Engineer: The target is an N-acetyltransferase from Idiomarina, and the site is a mostly helical surface with adjoining loops.

Target sequence: MSSDTPSRDRVYQVSSNRESASHKLRYVEGSAPDTDECRLCVGSLPQANKSDPLVTVQIAASEDIARLAFFEKQLYDKDAYSSLFFYQALRQWPSGFLTIKSDGKVAGYSLVVPLDGRRATLMSLLVGKSFQGQGLGRVLLEQAINAGQAEEWQELELSVSPDNAPAIKLYKRAGFQSVNTVKDYLGPGEDRLIMRRTL

Starting 77-residue minibinder: NREEILAELRQVLKEIRAFLEALREVIKEYEKQKENGGEDDDDDGYVITKESIEEEIKTQLAYFKEALEEILEDAKQ

Predicted complex (target, then binder):
Amino acid sequence: MSSDTPSRDRVYQVSSNRESASHKLRYVEGSAPDTDECRLCVGSLPQANKSDPLVTVQIAASEDIARLAFFEKQLYDKDAYSSLFFYQALRQWPSGFLTIKSDGKVAGYSLVVPLDGRRATLMSLLVGKSFQGQGLGRVLLEQAINAGQAEEWQELELSVSPDNAPAIKLYKRAGFQSVNTVKDYLGPGEDRLIMRRTL
Amino acid sequence: NREEILAELRQVLKEIRAFLEALREVIKEYEKQKENGGEDDDDDGYVITKESIEEEIKTQLAYFKEALEEILEDAKQ
């Protein structure tokens, strides 16, 4: 009795163990930003520069999803979000689902989802391996914060490995503060530091 | 109603084209990974496998099939 006929009235659900509003942000540390202070490049189209890639951030479109799913498979394999998860996320949380593009190519994404009526969580932030080392993770984080402010969330939360000093430093620079450590949050031995930022 | 159905179909076609482009890039990455000596590239989680490509193809095909079936159902009313 397999369900081979999907229902037209199917309620969208996030089907991953990542629904709890926390994603392992183990990735940002590999793309630690340089000392760049560009506050104007997010969400805008600067003048074309042949030596510097054009970086843009926008709400995800459904045609971005295939590439994101492959980035996920590349980095997380068995724990990767599938394209189905992303199609569902785009329908449920479009204002929190951002892609970053470098010279028009999808380079990564962030996903901010509601926790309750006042708070949201940064559920996932990913930059593809070939795009790392260019400060794109910082740009995504800044834009995720801006999106949360525009949605009038009061607070943004994330979880991160306590052993990930570079990521923790990045989040503190962005105004996040450590709150507590949760033992075995993602399973045995998977402790997470919870960090929060007022929006 | 006909214009809405055509717009939905165009969107699915656009998604199919984007998938094929992403797949082409992923296959290039897979082949490059093999040529550059795989295990010497610190493949600690940046390894694309044939199985992961096949899994995503199945997922995308199921999505496209479902989307097209919904368009067909809309067109029947």

How do they meet?

Analyst: All structures and effects on binding here are computed, and none has been tested experimentally. The binder's first helix lies along target Ser62, Glu63, Ala66, Arg67 and Phe70. Its second helix reaches target Ser83 and Tyr87, and the connecting loop meets target Leu75 and Lys129.

Engineer: Would the Ala22Asp and Glu66Tyr design bind better or worse than the start?

Analyst: Far worse, by prediction. Binder Ala22, in the first helix, nestles against target Ala66, Arg67 and Phe70, while binder Glu66 has no lasting contact. The new design cannot be placed reliably. Burying a charge beside target Phe70 is probably costly, though the changes aren't separated.

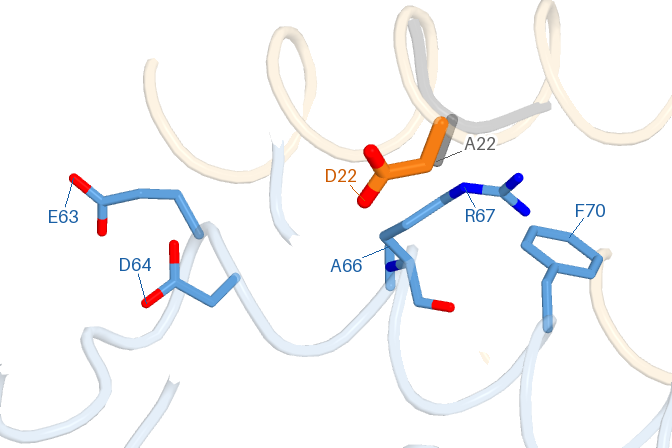
Ala22Asp overlaid on the earlier pose, with the old side chain gray, the new one orange, and target residues including Ala66, Arg67 and Phe70 blue. Here and below, any dashes link polar atoms that lie close in one sampled model; the discussion ignores those that don't recur across predictions.

Engineer: Will the target be bound less tightly after Tyr46His and Glu56Ser?

Analyst: Yes, much less tightly in the model. The binder's loop Tyr46 touches target Leu75, Lys129 and Gln132. Its second-helix Glu56 rests on target Ala69 and Phe70 and hydrogen-bonds to Ser83. Smaller replacements may fall short of both patches, and no dependable arrangement emerges.

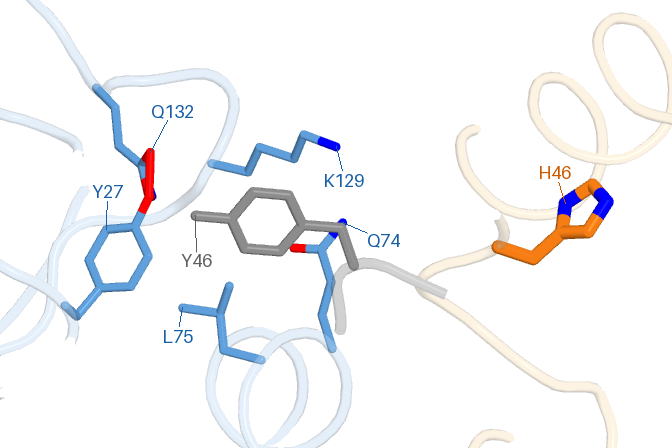
Tyr46His overlaid on the earlier pose, near target Leu75, Lys129 and Gln132.

Engineer: Up, down or flat: how do Val26Ile and Ala67Arg affect binding?

Analyst: Up, as predicted, making this the current lead. Binder Ile26 keeps valine's contact with target Phe70, perhaps covering the ring better with its extra carbon. Binder Arg67 only grazes target Arg91, where alanine had no stable partner. Binder Ser52 also gains a hydrogen bond to target Asp77. Neither change earns sole credit.

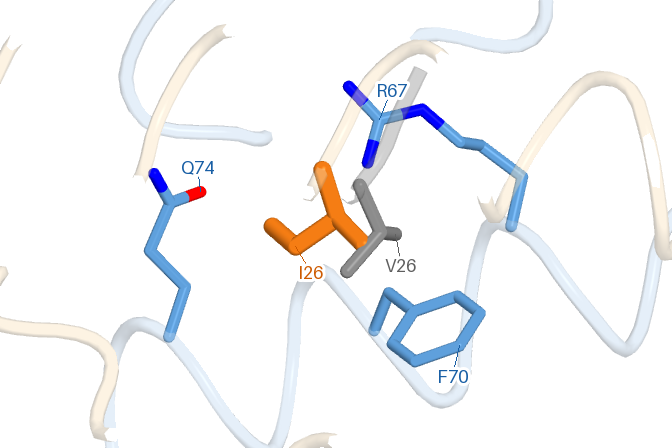
Val26Ile beside target Arg67, Phe70 and Gln74.

Engineer: Assess whether Asp44Asn with Tyr46Lys damages binding.

Analyst: It doesn't; predicted binding improves, and both changes join the current lead. Binder Lys46 gives up tyrosine's packing on target Leu75 but retains a backbone hydrogen bond to Lys129. Binder position 44 has no steady partner before or after. The contacts don't explain the gain, though reducing the acidic loop's negative charge might help.

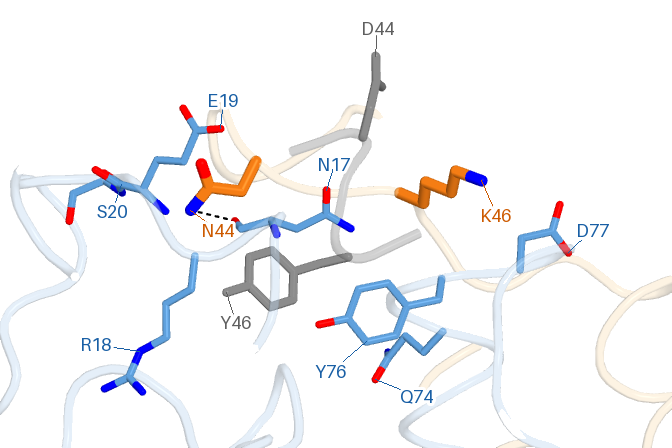
Tyr46Lys and Asp44Asn near target Gln74, Tyr76 and Asp77, with the old binder overlaid on the new pose.

Engineer: Do Ile26Lys and Lys46Trp reduce binding?

Analyst: Yes, the predicted reduction is large, with no trustworthy placement. Binder position 26 now brings a charge where isoleucine covered target Phe70, and tryptophan may crowd the loop near target Lys129. Either could be responsible.

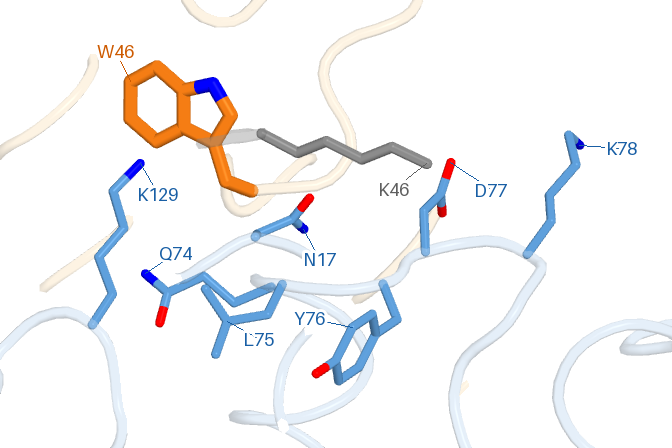
Lys46Trp overlaid on the earlier pose, near target Leu75, Asp77 and Lys129.

Engineer: Would Gln11Asn with Lys46Val bind better or worse than the current lead?

Analyst: Far worse, the model says. In the binder's first helix, Asn11 loses glutamine's hydrogen bond to target Ser62, plausibly because it is shorter. Binder Val46 trades the backbone bond to target Lys129 for contact with Leu75.

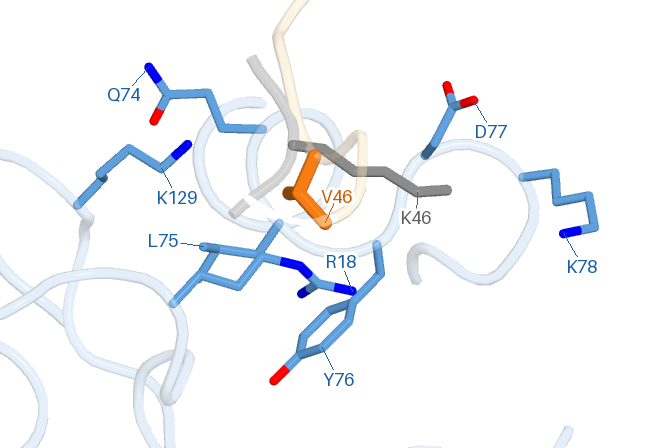
Lys46Val near target Leu75, Asp77 and Lys129.

Engineer: Will the target be held less tightly after Lys46Ser and Glu56Ala?

Analyst: Yes, predicted binding is much weaker, and the binder's position becomes uncertain. Alanine cannot reproduce binder Glu56's hydrogen bonds to target Ser83 and probably covers less of Ala69, Phe70 and Lys73. Serine may also unsettle the loop's backbone bond to target Lys129.

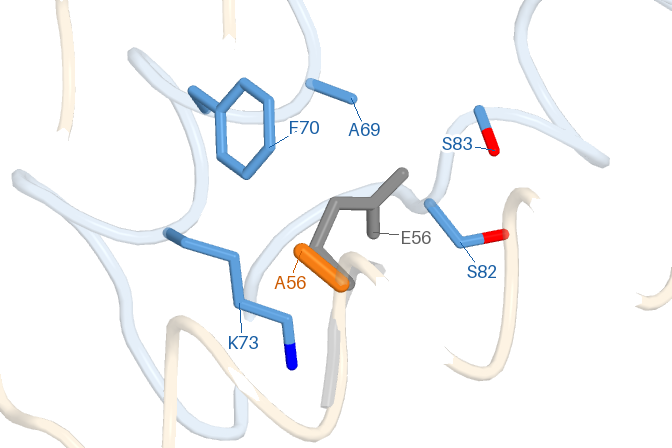
Glu56Ala overlaid on the earlier pose, near target Phe70, Lys73 and Ser83.

Engineer: Up, down or flat for Glu56Phe with Glu66Ala?

Analyst: Up in the prediction, so this becomes the current lead. Binder Phe56 gives up the bonds to target Ser83 and lies against Ala66 and Phe70, a nonpolar patch that plausibly suits an aromatic ring. Binder position 66 still has no steady contact, though its change may contribute. The binder shifts, its Glu25 gaining a salt bridge to target Arg67 as its Lys14 loses one to target Glu63.

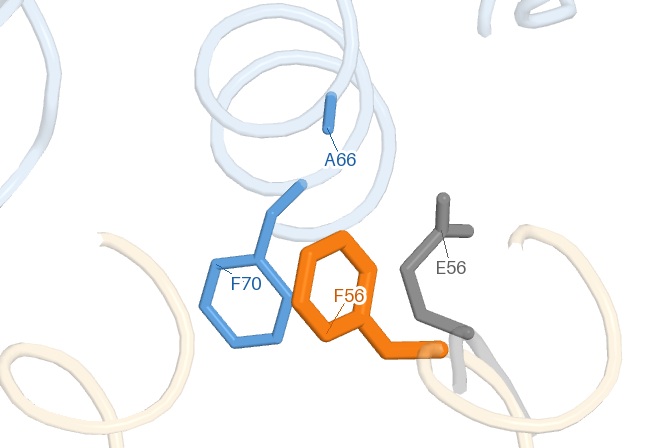
Glu56Phe beside target Ala66 and Phe70, with the old binder overlaid on the new pose.

Engineer: Assess whether Asp42Ile with Lys46Gln damages binding.

Analyst: It does; modelled binding suffers badly. In the current lead, binder Asp42 forms a salt bridge with target Lys129, while binder Lys46 forms one with target Asp77 and makes backbone hydrogen bonds to Gln74. Isoleucine finds no partner and glutamine rests on target Leu75, suggesting the lost charge pairs matter.

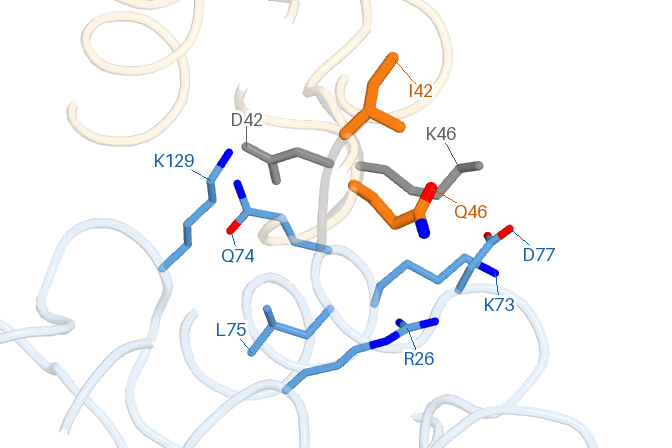
Lys46Gln and Asp42Ile near target Leu75, Asp77 and Lys129.

Engineer: Do Glu15Lys and Asp43Ser reduce binding?

Analyst: Yes, sharply, by prediction. Binder Glu15 hydrogen-bonds to target Ser62 and touches Glu63, whereas lysine lies against target Tyr87. The binder shifts, and its Gln11 loses its bonds to target Ser62 and Glu63. Binder position 43 has no lasting contact either way, so the charge reversal is the likelier cause.

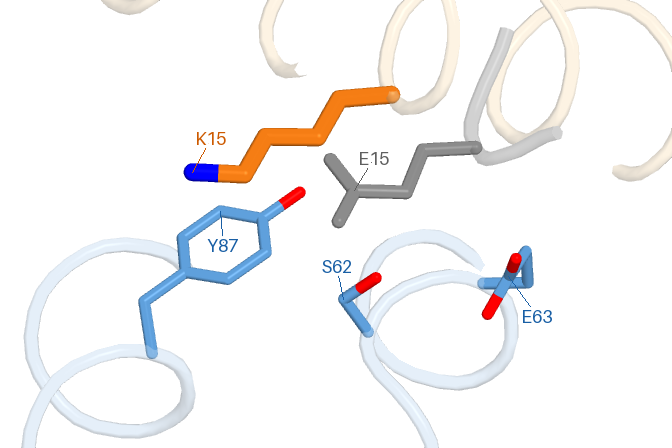
Glu15Lys with target Ser62, Glu63 and Tyr87.

Engineer: Would Glu25Lys with Lys46Ala bind better or worse than the current lead?

Analyst: It is expected to bind far worse, and no credible complex emerges. The changes remove the binder's salt bridges from these positions to target Arg67 and Asp77, and binder Lys25 may repel that arginine.

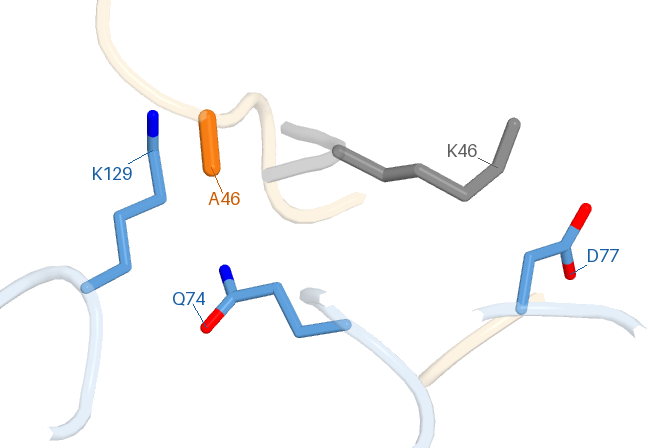
Lys46Ala overlaid on the earlier pose, near target Gln74, Asp77 and Lys129.

Engineer: Will the target be bound less tightly after Asp43Met and Asn44Val?

Analyst: Yes, far less tightly as computed, with no settled placement. Binder Asn44 touches target Gln132, while binder Asp43 has no regular partner. That hardly explains so large a loss; perhaps nonpolar residues alter the loop's shape.

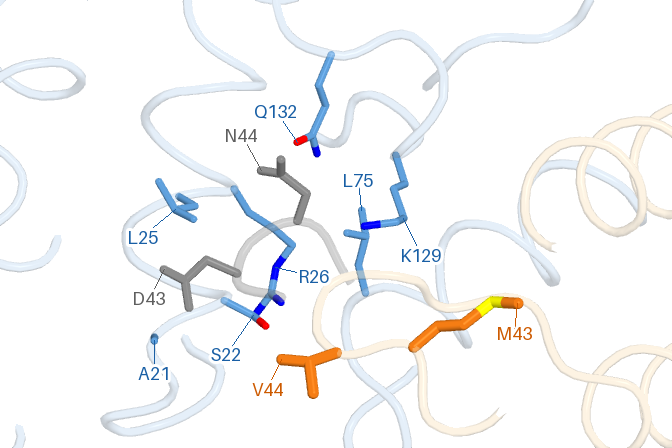
Asn44Val and Asp43Met overlaid on the earlier pose, near target Lys129 and Gln132.

Engineer: Up, down or flat for Ala18Gly with Lys46Tyr?

Analyst: Down, in the model. Binder Ala18 rests on target Glu63, while glycine only brushes Glu63 and Ala66 and may loosen the first helix. Binder Tyr46 touches target Gln74 and Leu75 but lacks the salt bridge to Asp77. The binder shifts, and its Glu15 loses the bond to target Ser62.

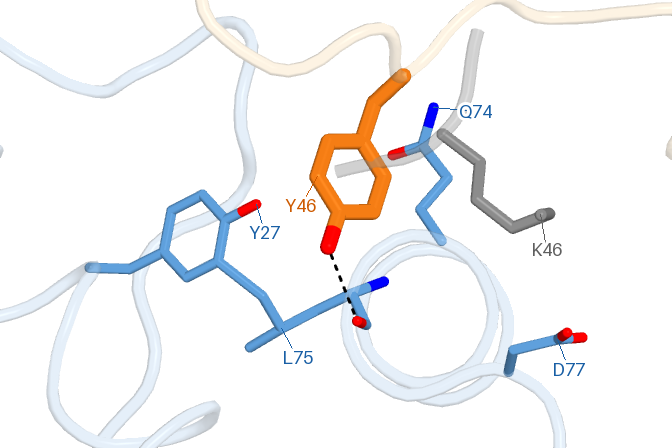
Lys46Tyr near target Gln74, Leu75 and Asp77.

Engineer: Assess whether Ala18Asn with Asp42Tyr damages binding.

Analyst: It does; predicted binding suffers greatly. Binder Asn18 still touches target Glu63, but binder Tyr42 loses the salt bridge to target Lys129. The binder also moves, breaking the hydrogen bonds from its Gln11 and Glu15, possibly because asparagine needs more room.

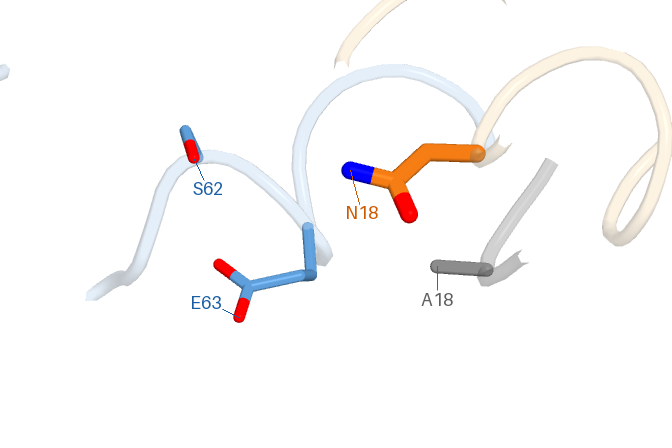
Ala18Asn beside target Ser62 and Glu63.

Engineer: Do Asn44Ser and Gln60Ala reduce binding?

Analyst: Yes, heavily in the prediction, and the binder sits differently. In its second helix, Ala60 keeps contact with target Ala66 but lacks glutamine's hydrogen bond to Ser83. Binder Ser44 loses target Gln132. Both lost contacts may help orient the binder.

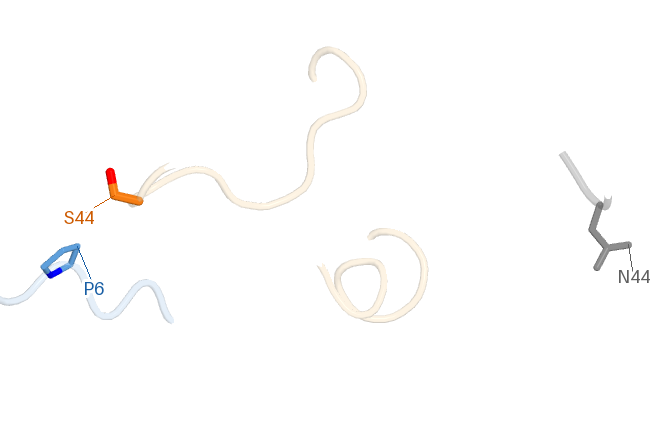
Asn44Ser with target Pro6, the old binder overlaid on the new pose.

Engineer: Would Asp42Glu with Asn44Ser bind better or worse than the current lead?

Analyst: Far worse, as modelled. Binder Glu42 keeps the charge yet loses the salt bridge to target Lys129. Binder Ser44 leaves target Gln132 and only skims Leu75 and Lys129. The loop seems to need the right geometry as well as charge.

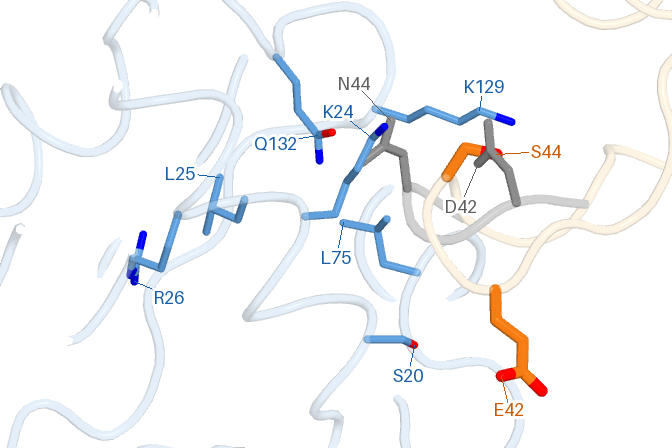
Asn44Ser and Asp42Glu near target Leu75, Lys129 and Gln132.

Engineer: Which design is best overall?

Analyst: The one carrying Val26Ile, Asp44Asn, Tyr46Lys, Glu56Phe, Glu66Ala and Ala67Arg. It is predicted to bind far better than the start, with a confidently modelled interface.

Its sequence: NREEILAELRQVLKEIRAFLEALREIIKEYEKQKENGGEDDDDNGKVITKESIEEFIKTQLAYFKARLEEILEDAKQ

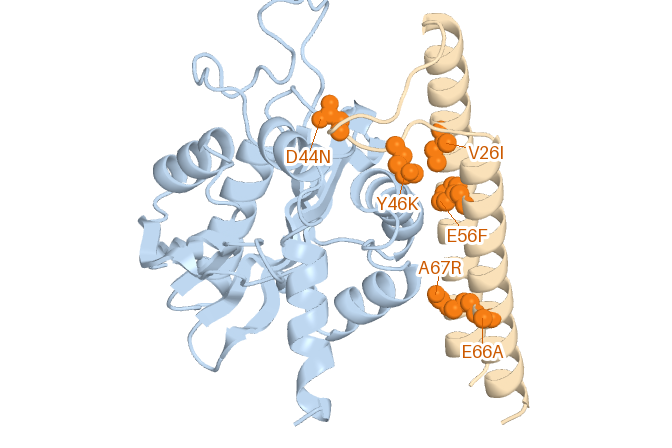
The final complex, with the target pale blue, the binder pale orange, and side chains differing from the start as orange spheres.

Engineer: What does this target want from a binder?

Analyst: The predictions favor a nonpolar center, with binder Phe19, Ile26, Ile48 and Phe56 covering target Ala66 and Phe70, and small alanines at binder positions 18 and 22. Around it, they favor hydrogen bonds from binder Gln11 and Glu15 to target Ser62 and from binder Gln60 to target Ser83, plus acidic binder Glu25 and Glu29 facing target Arg67. In the loop, they favor binder Asp42, Asn44 and Lys46 against target Lys129, Gln132 and Asp77, respectively.

Because the changes come in pairs, individual preferences are inferences. Still, the predictions argue against charges at binder positions 22 and 26, charge reversals at 15 and 25, small residues at 56, and even conservative swaps in that loop.